# Side-chain replacements in a nanobody directed at a Chloroflexota carrier domain

The target site, on a carrier domain-containing protein from Chloroflexota, is a mostly helical surface where aliphatic side chains lie among acidic and neutral polar ones. A binder faces the problem of covering the nonpolar groups without stripping water from their polar neighbours and leaving them unpaired.

Target sequence: MDRTKELTNFVESELAKGRKSNIKPDDDLLSEGIIDSLGILQLVSFIEEKFNIQVDDEDVVLENFQSIASLNNFLSAK

Starting nanobody: QVQLVESGGGLVQAGGSLRLSCAASGSISRFGVMGWYRQAPGKQRELVAAISGSGITLYADSVKGRFTLSRDNAKNTVYLQMNSLKPEDTAVYYCNVIADREYWGQGTQVTVSS

Co-folded model of the target and the binder:
């Protein structure tokens, strides 16, 4: 299932809050400062609530949250 | 429509401990991110600790190893156990919930004396 649009909208509206728009799937969310550790927790909460997917402690790694594309691929494997 | 009530603040000697509680009333998603911020006079409000509904935690570097955040979803309450307190921990501590929007408590004063 492709969740790219919903993830992008959440990151732009709730995490970036006008600092960045038109976020592309391969944009590096962490190194560009678009999200930080709190942003990852907010994403986890959004994912669990919106998609009814449980995110475990071992899933919270840089590789899964580095971009919208990485996150979407991680969620598709769940 | 979420109301947050903080308690547990007060005056404590350096090296001492306090436990802050924040009870949320009203309708709240069990997946909301709950946590604590603090603000000392003349400084910006800073994140202290946050916890997801599933128990994933985040701590500021300045409090790692000294503070522990836990969550009781049945009571919609978070607890911040603050150990080895230092004068620089003196601040107003604010409970925060991030869900459909951001909710804040009124704040509780923590004063650490030498």
């Amino acid at each position: 299932m492709d969740r790219t649009k919903e993830l992008t909208n959440f990151v732009e509206s709730e995490l970036a809050k006008g600092r960045k728009s038109n976020i592309k799937p391969d944009d590096d969310l962490l190194s560009e400062g678009i999200i930080d550790s709190l942003g990852i927790l907010q994403l986890v909460s959004f994912i669990e609530e919106k998609f009814n997917i449980q995110v475990d402690d071992e899933d919270v790694v840089l590789e899964n949250f580095q971009s919208i594309a990485s996150l979407n691929n991680f969620l598709s494997a769940k | 429509q979420v109301q947050l009530v903080e308690s547990g603040g007060g005056l404590v000697q350096a090296g001492g401990s306090l436990r802050l509680s924040c009870a949320a009333s009203g309708s709240i998603s069990r997946f909301g991110v709950m946590g604590w911020y603090r603000q000392a006079p003349g400084k910006q409000r800073e994140l202290v600790a946050a916890i997801s509904g599933s128990g994933i935690t985040l701590y500021a570097d300045s409090v790692k190893g000294r503070f522990t955040l836990s969550r009781d979803n049945a009571k919609n309450t978070v607890y911040l156990q603050m150990n080895s307190l230092k004068p620089e921990d003196t601040a107003v501590y604010y409970c925060n919930v991030i869900a459909d929007r951001e909710y804040w408590g009124q704040g509780t004063q923590v004063t650490v004396s030498s």

Residues are numbered sequentially along each chain, not by an antibody scheme. All structures, and all gains, losses and ties in binding, are computed estimates rather than measurements. Each design is made from the best one so far, called the template, and compared with it.

## 1. Positions 32 and 56

The replacements are G to Q at position 32 in CDR1 and I to W at position 56 in CDR2. G32 grazes target S45, and I56 rests against target L41 and D57. The variant's predicted affinity, set against the template's, comes out behind. No reliable binding geometry emerges, so crowding by either larger side chain is only a possibility.

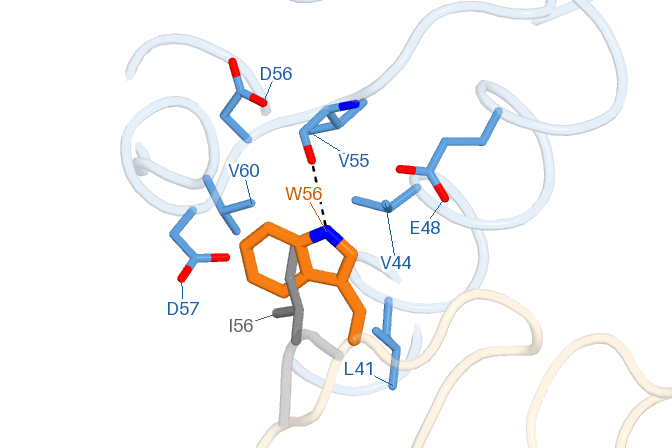
I to W at position 56 is shown near target L41, D57 and V60, with the old side chain gray, the new one orange and target residues blue. These views use one predicted model apiece and draw its polar contacts as dashes; the description keeps to bonds found in a majority of the models.

## 2. Positions 51, 54 and 56

CDR2 receives I to W at position 51, S to K at 54 and I to H at 56. On the target, I51 lightly contacts L41, S54 hydrogen-bonds to E48, and I56 meets L41 and D57. In silico, these replacements should lower affinity. The complex is poorly defined, but any attraction between lysine and the acidic surface apparently fails to offset the combined disruption.

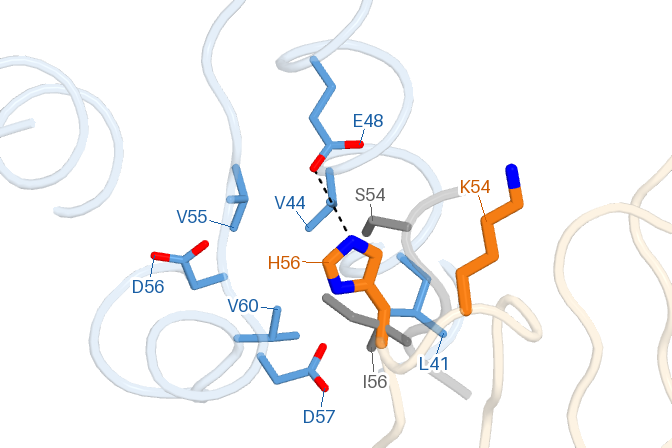
I to H at position 56 and S to K at 54 appear with target L41, E48 and D57.

## 3. Positions 33, 53 and 56

This design combines V to I at position 33 in CDR1 with G to R at 53 and I to Y at 56 in CDR2. V33 and I56 both lie against target L41, while G53 has no lasting partner. Swapping these in is expected to leave a weaker binder. Its placement is uncertain, though added bulk around target L41 may contribute.

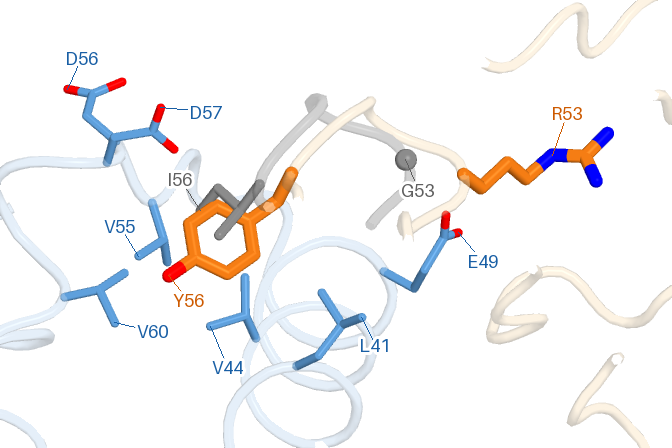
I to Y at position 56 and G to R at 53 appear with target L41, E49 and D57.

## 4. Positions 56 and 57

I to L at position 56 alters the contact with target L41 and D57, and T to A at 57 shortens a residue with no consistent contact. Against the target, the pair makes for an essentially unchanged binder in prediction, and the starting template stays. Binder L56 reaches target L41, V44, D57 and V60. Leucine probably fits because it preserves aliphatic character and size, although its wider contacts bring no evident gain.

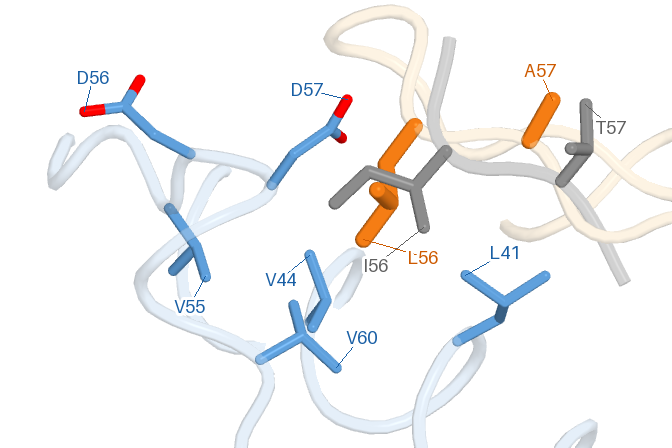
I to L at position 56 and T to A at 57 appear with target L41, V44, D57 and V60.

## 5. Position 98

I to D at position 98 puts a carboxylate in CDR3, where isoleucine lies against target L38 and Q42. The variant is predicted to bind about as well as the template and is not carried forward. D98 only brushes target Q42, which suggests that the lost nonpolar contact contributes little.

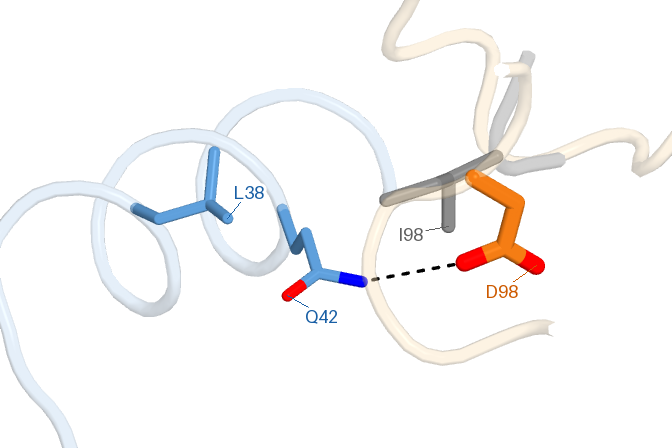
I to D at position 98 appears with target L38 and Q42.

## 6. Positions 31, 52 and 98

The replacements are F to N at position 31, S to T at 52 and I to D at 98. F31, in CDR1, contacts target E48 and E49 and forms a backbone hydrogen bond to target S45. S52, in CDR2, grazes target L41, and I98 meets target L38 and Q42. Relative to the template, computed binding is better, and this design becomes the template.

T52 now sits against target L41 and D98 hydrogen-bonds to target Q42, while N31 only skims target S45 and E49. Threonine's extra methyl group plausibly improves the fit against leucine, but this comparison cannot divide the credit.

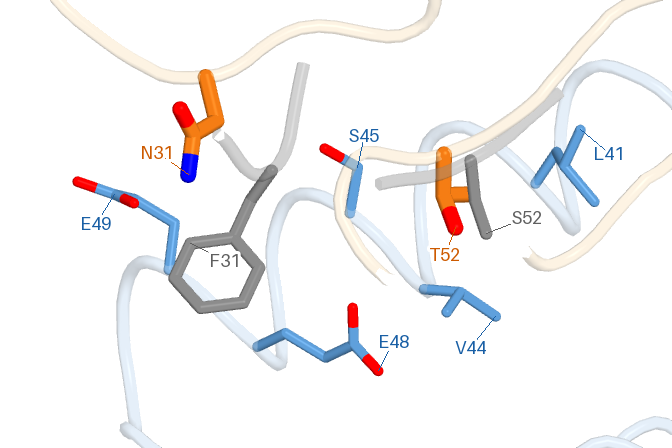
F to N at position 31 and S to T at 52 appear with target L41, S45, E48 and E49.

## 7. Positions 56, 57 and 58

CDR2 receives I to W at position 56, T to I at 57 and L to Y at 58. In this template I56 contacts target L41, V55 and V60, T57 grazes target L41, and L58 covers target S37 and L38. The variant's predicted affinity comes out far behind. It has no dependable bound structure, perhaps because two aromatic rings exceed the space that the aliphatic residues fill.

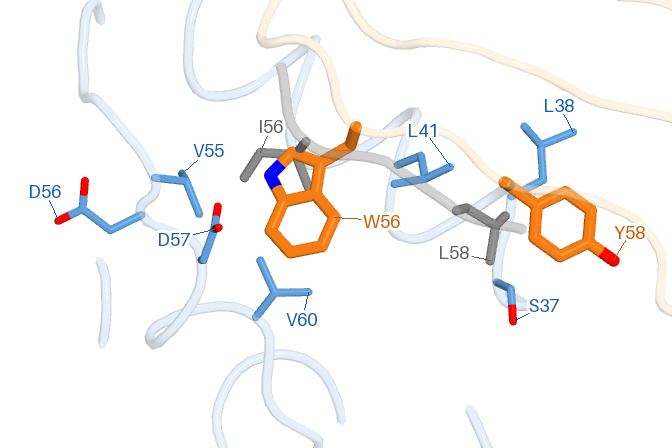
I to W at position 56 and L to Y at 58 appear with target S37, L38, L41 and V60.

## 8. Positions 30, 33 and 56

This design carries R to K at position 30, V to Y at 33 and I to L at 56. On the target, R30 of CDR1 brushes E49, V33 meets L41 and Q42, and I56 meets L41, V55 and V60. In silico, the set should sharply lower affinity. The new contacts are unresolved. Tyrosine is the likeliest cause, since lysine keeps the charge and leucine is tolerated in design 4.

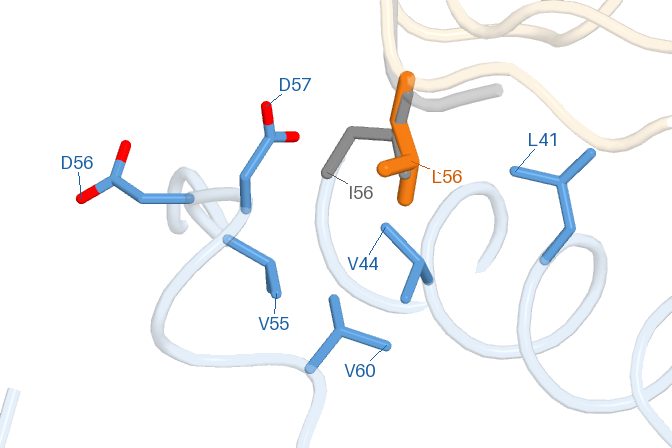
I to L at position 56 appears with target L41, V55 and V60.

## 9. Position 52

T to S at position 52 restores the starting residue, removing a methyl group from a side chain that contacts target L41. Swapping in serine is predicted to leave a weaker binder, with no well-defined placement. This single replacement supports a role for threonine in design 6, probably through closer nonpolar contact or a more restrained loop.

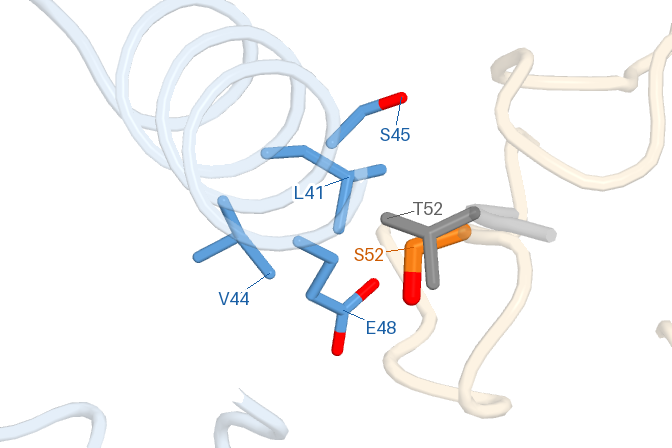
T to S at position 52 appears with target L41, V44 and S45.

## 10. Positions 33 and 52

V to P at position 33 and T to G at 52 change two residues touching target L41, of which V33 also meets target Q42. Against the target, they make for a much worse predicted binder. The bound geometry is unclear, but glycine removes a side chain and both replacements could alter the backbone.

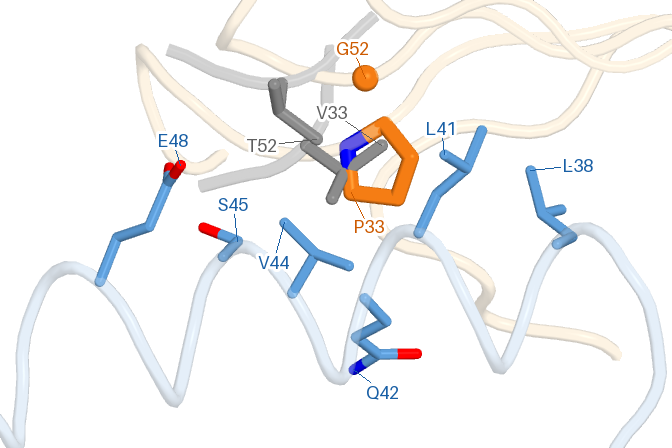
V to P at position 33 and T to G at 52 appear with target L41, Q42 and S45.

## 11. Positions 50 and 52

A to F at position 50 and T to L at 52 enlarge two CDR2 residues. A50 lies just within reach of target L38 and L41, and T52 rests on the latter. The variant is predicted to bind far worse and cannot be placed reliably. Added hydrophobicity apparently does not help where there is little room for it.

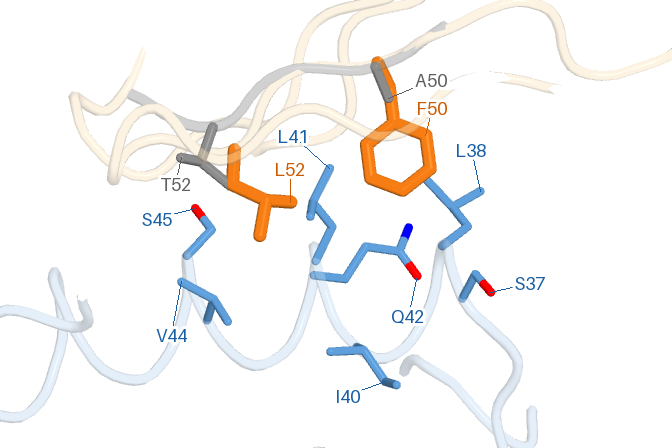
T to L at position 52 and A to F at 50 appear near target L38 and L41, with the variant laid onto the template's pose.

## 12. Positions 32, 54 and 98

The replacements are G to N at position 32, S to V at 54 and D to N at 98. G32 grazes target S45, while S54 and D98 hydrogen-bond to target E48 and Q42, respectively. Relative to the template, computed binding is far worse. The interface is undefined, though valine's inability to donate a side-chain hydrogen bond to E48 is one plausible cost.

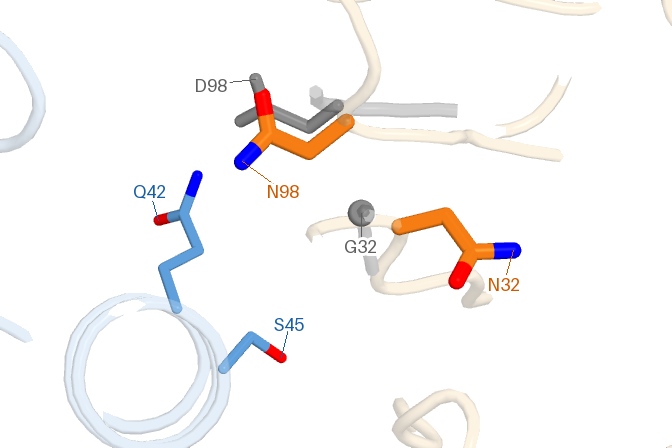
D to N at position 98 and G to N at 32 appear with target Q42 and S45.

## 13. Positions 33 and 56

V to S at position 33 and I to H at 56 introduce polarity where the template contacts target L41, Q42, V55 and V60. The variant's modelled affinity comes out far behind. No convincing complex forms, possibly because polar groups cover the target's leucine and valines poorly.

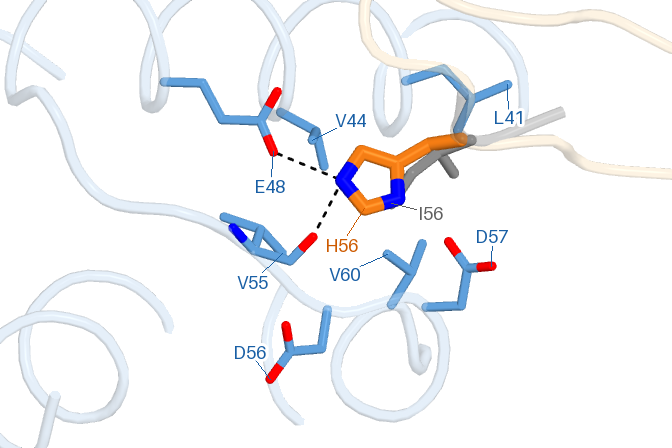
I to H at position 56 appears with target L41, V55 and V60.

## 14. Positions 54 and 56

S to Y at position 54 changes the hydrogen-bond partner of target E48, and I to R at 56 changes the residue against target L41, V55 and V60. In silico, the pair should greatly lower affinity. The geometry is uncertain, but tyrosine may carry its hydroxyl too far out, and arginine would bring charge to a nonpolar patch.

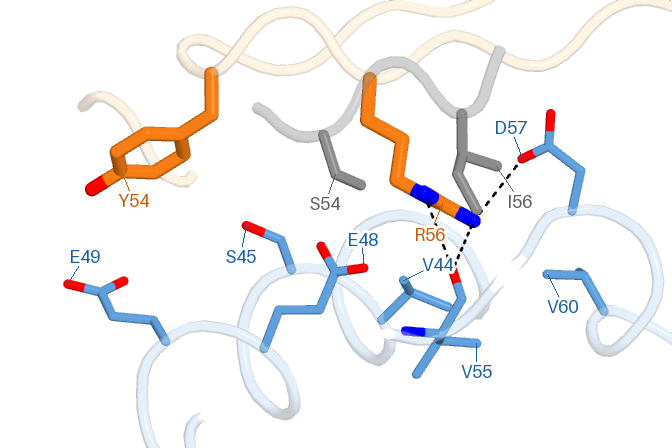
I to R at position 56 and S to Y at 54 appear with target E48, V55, D57 and V60.

## 15. Positions 57 and 99

This design pairs T to S at position 57 with A to R at 99 in CDR3. T57 grazes target L41, and A99 has no regular partner. Swapping these in is expected to leave a stronger binder, and both enter the template.

R99 forms a salt bridge with target D36 and lies along target L38, while binder S57 still only brushes target L41. Binder L47 loses its contact with target L38, and D98 loses its hydrogen bond to target Q42. Arginine probably outweighs these losses by offering both a charged tip and a nonpolar stem, although it is not tested alone.

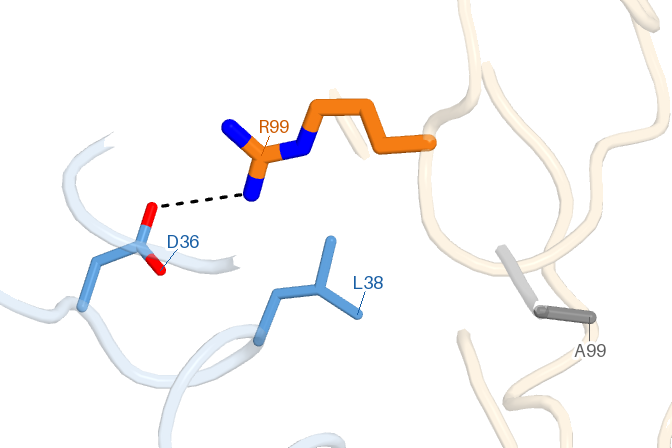
A to R at position 99 appears with target D36 and L38, with the old binder laid onto the new pose.

## 16. Positions 31, 56 and 98

N to F at position 31 and D to I at 98 restore starting residues, alongside I to Y at 56. In this template N31 has a backbone hydrogen bond to target S45 and contacts target E49, D98 grazes target Q42, and I56 meets target L41, V55 and V60. Against the target, the set makes for a much worse binder in prediction. Without a trustworthy structure, the reversions cannot be separated from possible crowding by tyrosine.

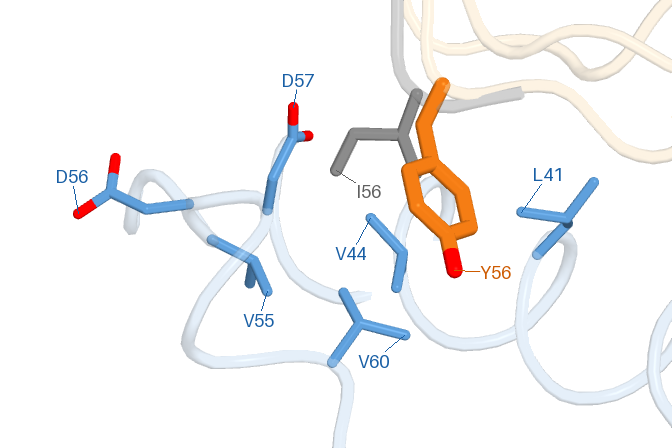
I to Y at position 56 appears with target L41, V55 and V60.

## 17. Position 53

G to R at position 53 adds a long cationic side chain where glycine makes no sustained contact. The variant is predicted to bind better and becomes the template.

R53 only skims target E49, and binder N31 gains a contact with target F46. These small changes do not fully explain the gain, which may reflect attraction to the acidic surface or a shift of the loops. The same replacement occurs in design 3, so that loss probably arises from the accompanying changes or the earlier template.

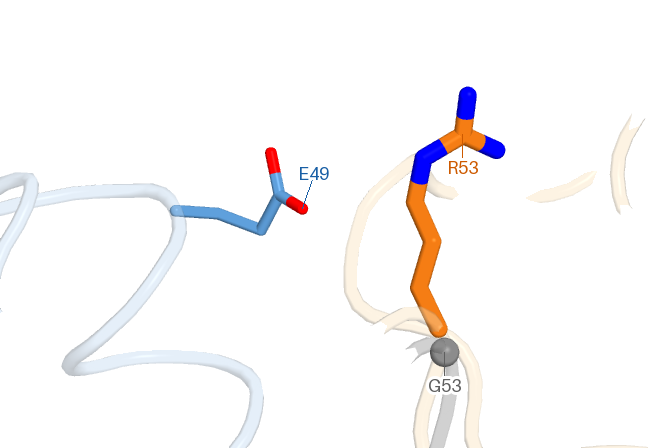
G to R at position 53 appears with target E49.

## 18. Positions 54 and 98

The replacements are S to P at position 54 and D to N at 98. S54 hydrogen-bonds to target E48, and D98 lies against target Q42 with its hydrogen bond restored. Relative to the template, computed binding is far worse. The new contacts cannot be assigned. Proline removes the hydroxyl and constrains the loop, while asparagine removes a charge, and either could matter.

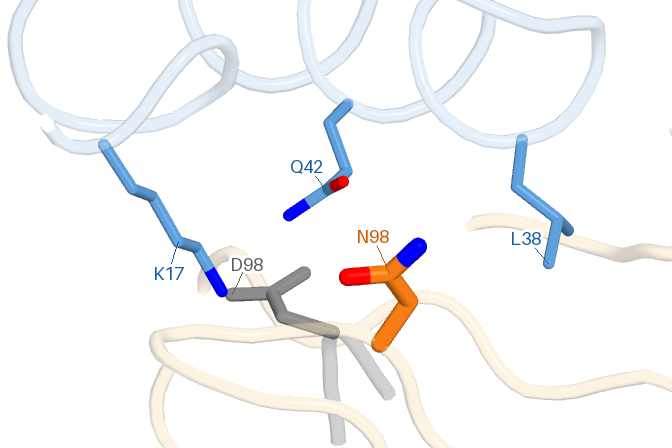
D to N at position 98 appears with target K17, L38 and Q42.

## 19. Positions 30, 57 and 99

This design carries R to H at position 30, S to N at 57 and R to D at 99. R30 rests against target E49, S57 grazes target L41, and R99 engages target D36 and L38. The variant's predicted affinity comes out far behind.

H30 and N57 keep their predecessors' contacts, but D99 makes no stable contact. Binder I56 gains contact with target L41, while N31 and D98 lose their close fit against target F46 and Q42, respectively. The likeliest cause is the exchange of a salt bridge for a like charge near target D36.

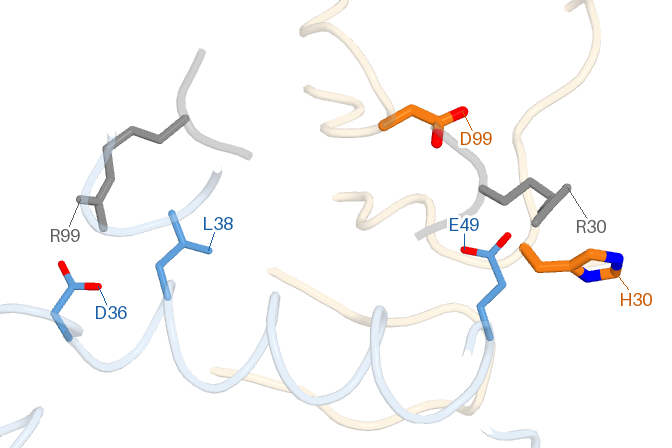
R to H at position 30 and R to D at 99 appear with target D36, L38 and E49.

## The resulting design and what the target favors

Design 17 is the best overall, with this sequence: QVQLVESGGGLVQAGGSLRLSCAASGSISRNGVMGWYRQAPGKQRELVAAITRSGISLYADSVKGRFTLSRDNAKNTVYLQMNSLKPEDTAVYYCNVDRDREYWGQGTQVTVSS

It carries F to N at position 31, S to T at 52, G to R at 53, T to S at 57, I to D at 98 and A to R at 99. Its predicted binding is far better than that of the starting nanobody, and its interface is modelled with moderate confidence.

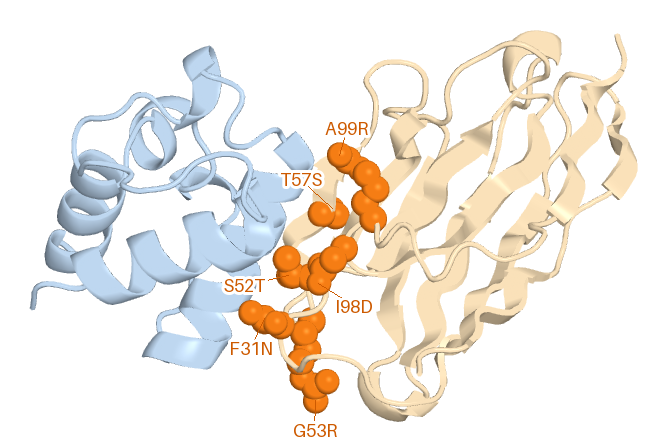
The final complex shows the target in pale blue and the binder in pale orange, with side chains that differ from the start as orange spheres.

The predictions favor compact side chains around target L41, supplied by binder V33, T52 and L58. Threonine at position 52 has the most direct support, since serine alone lowers predicted binding. Binder position 56, which ends up against target D56 and D57, appears to suit isoleucine or, in the starting design, leucine.

Around this centre, the predictions favor small hydrogen-bonding residues, with S54 at target E48, D98 at target Q42, and N31 forming a backbone bond with target S45. Their individual contributions remain uncertain, and aspartate at 98 is neutral when introduced alone. At the acidic edges they favor arginine, at position 99 beside target D36 and L38 and at position 53 near target E49.

The predictions disfavor designs with aromatic or charged residues at binder position 56, added bulk at 50, 52 or 58, departures from V33 or S54, or an acid at 99. These cautions all rest on combined replacements, so they apply more firmly to the combinations than to any single residue.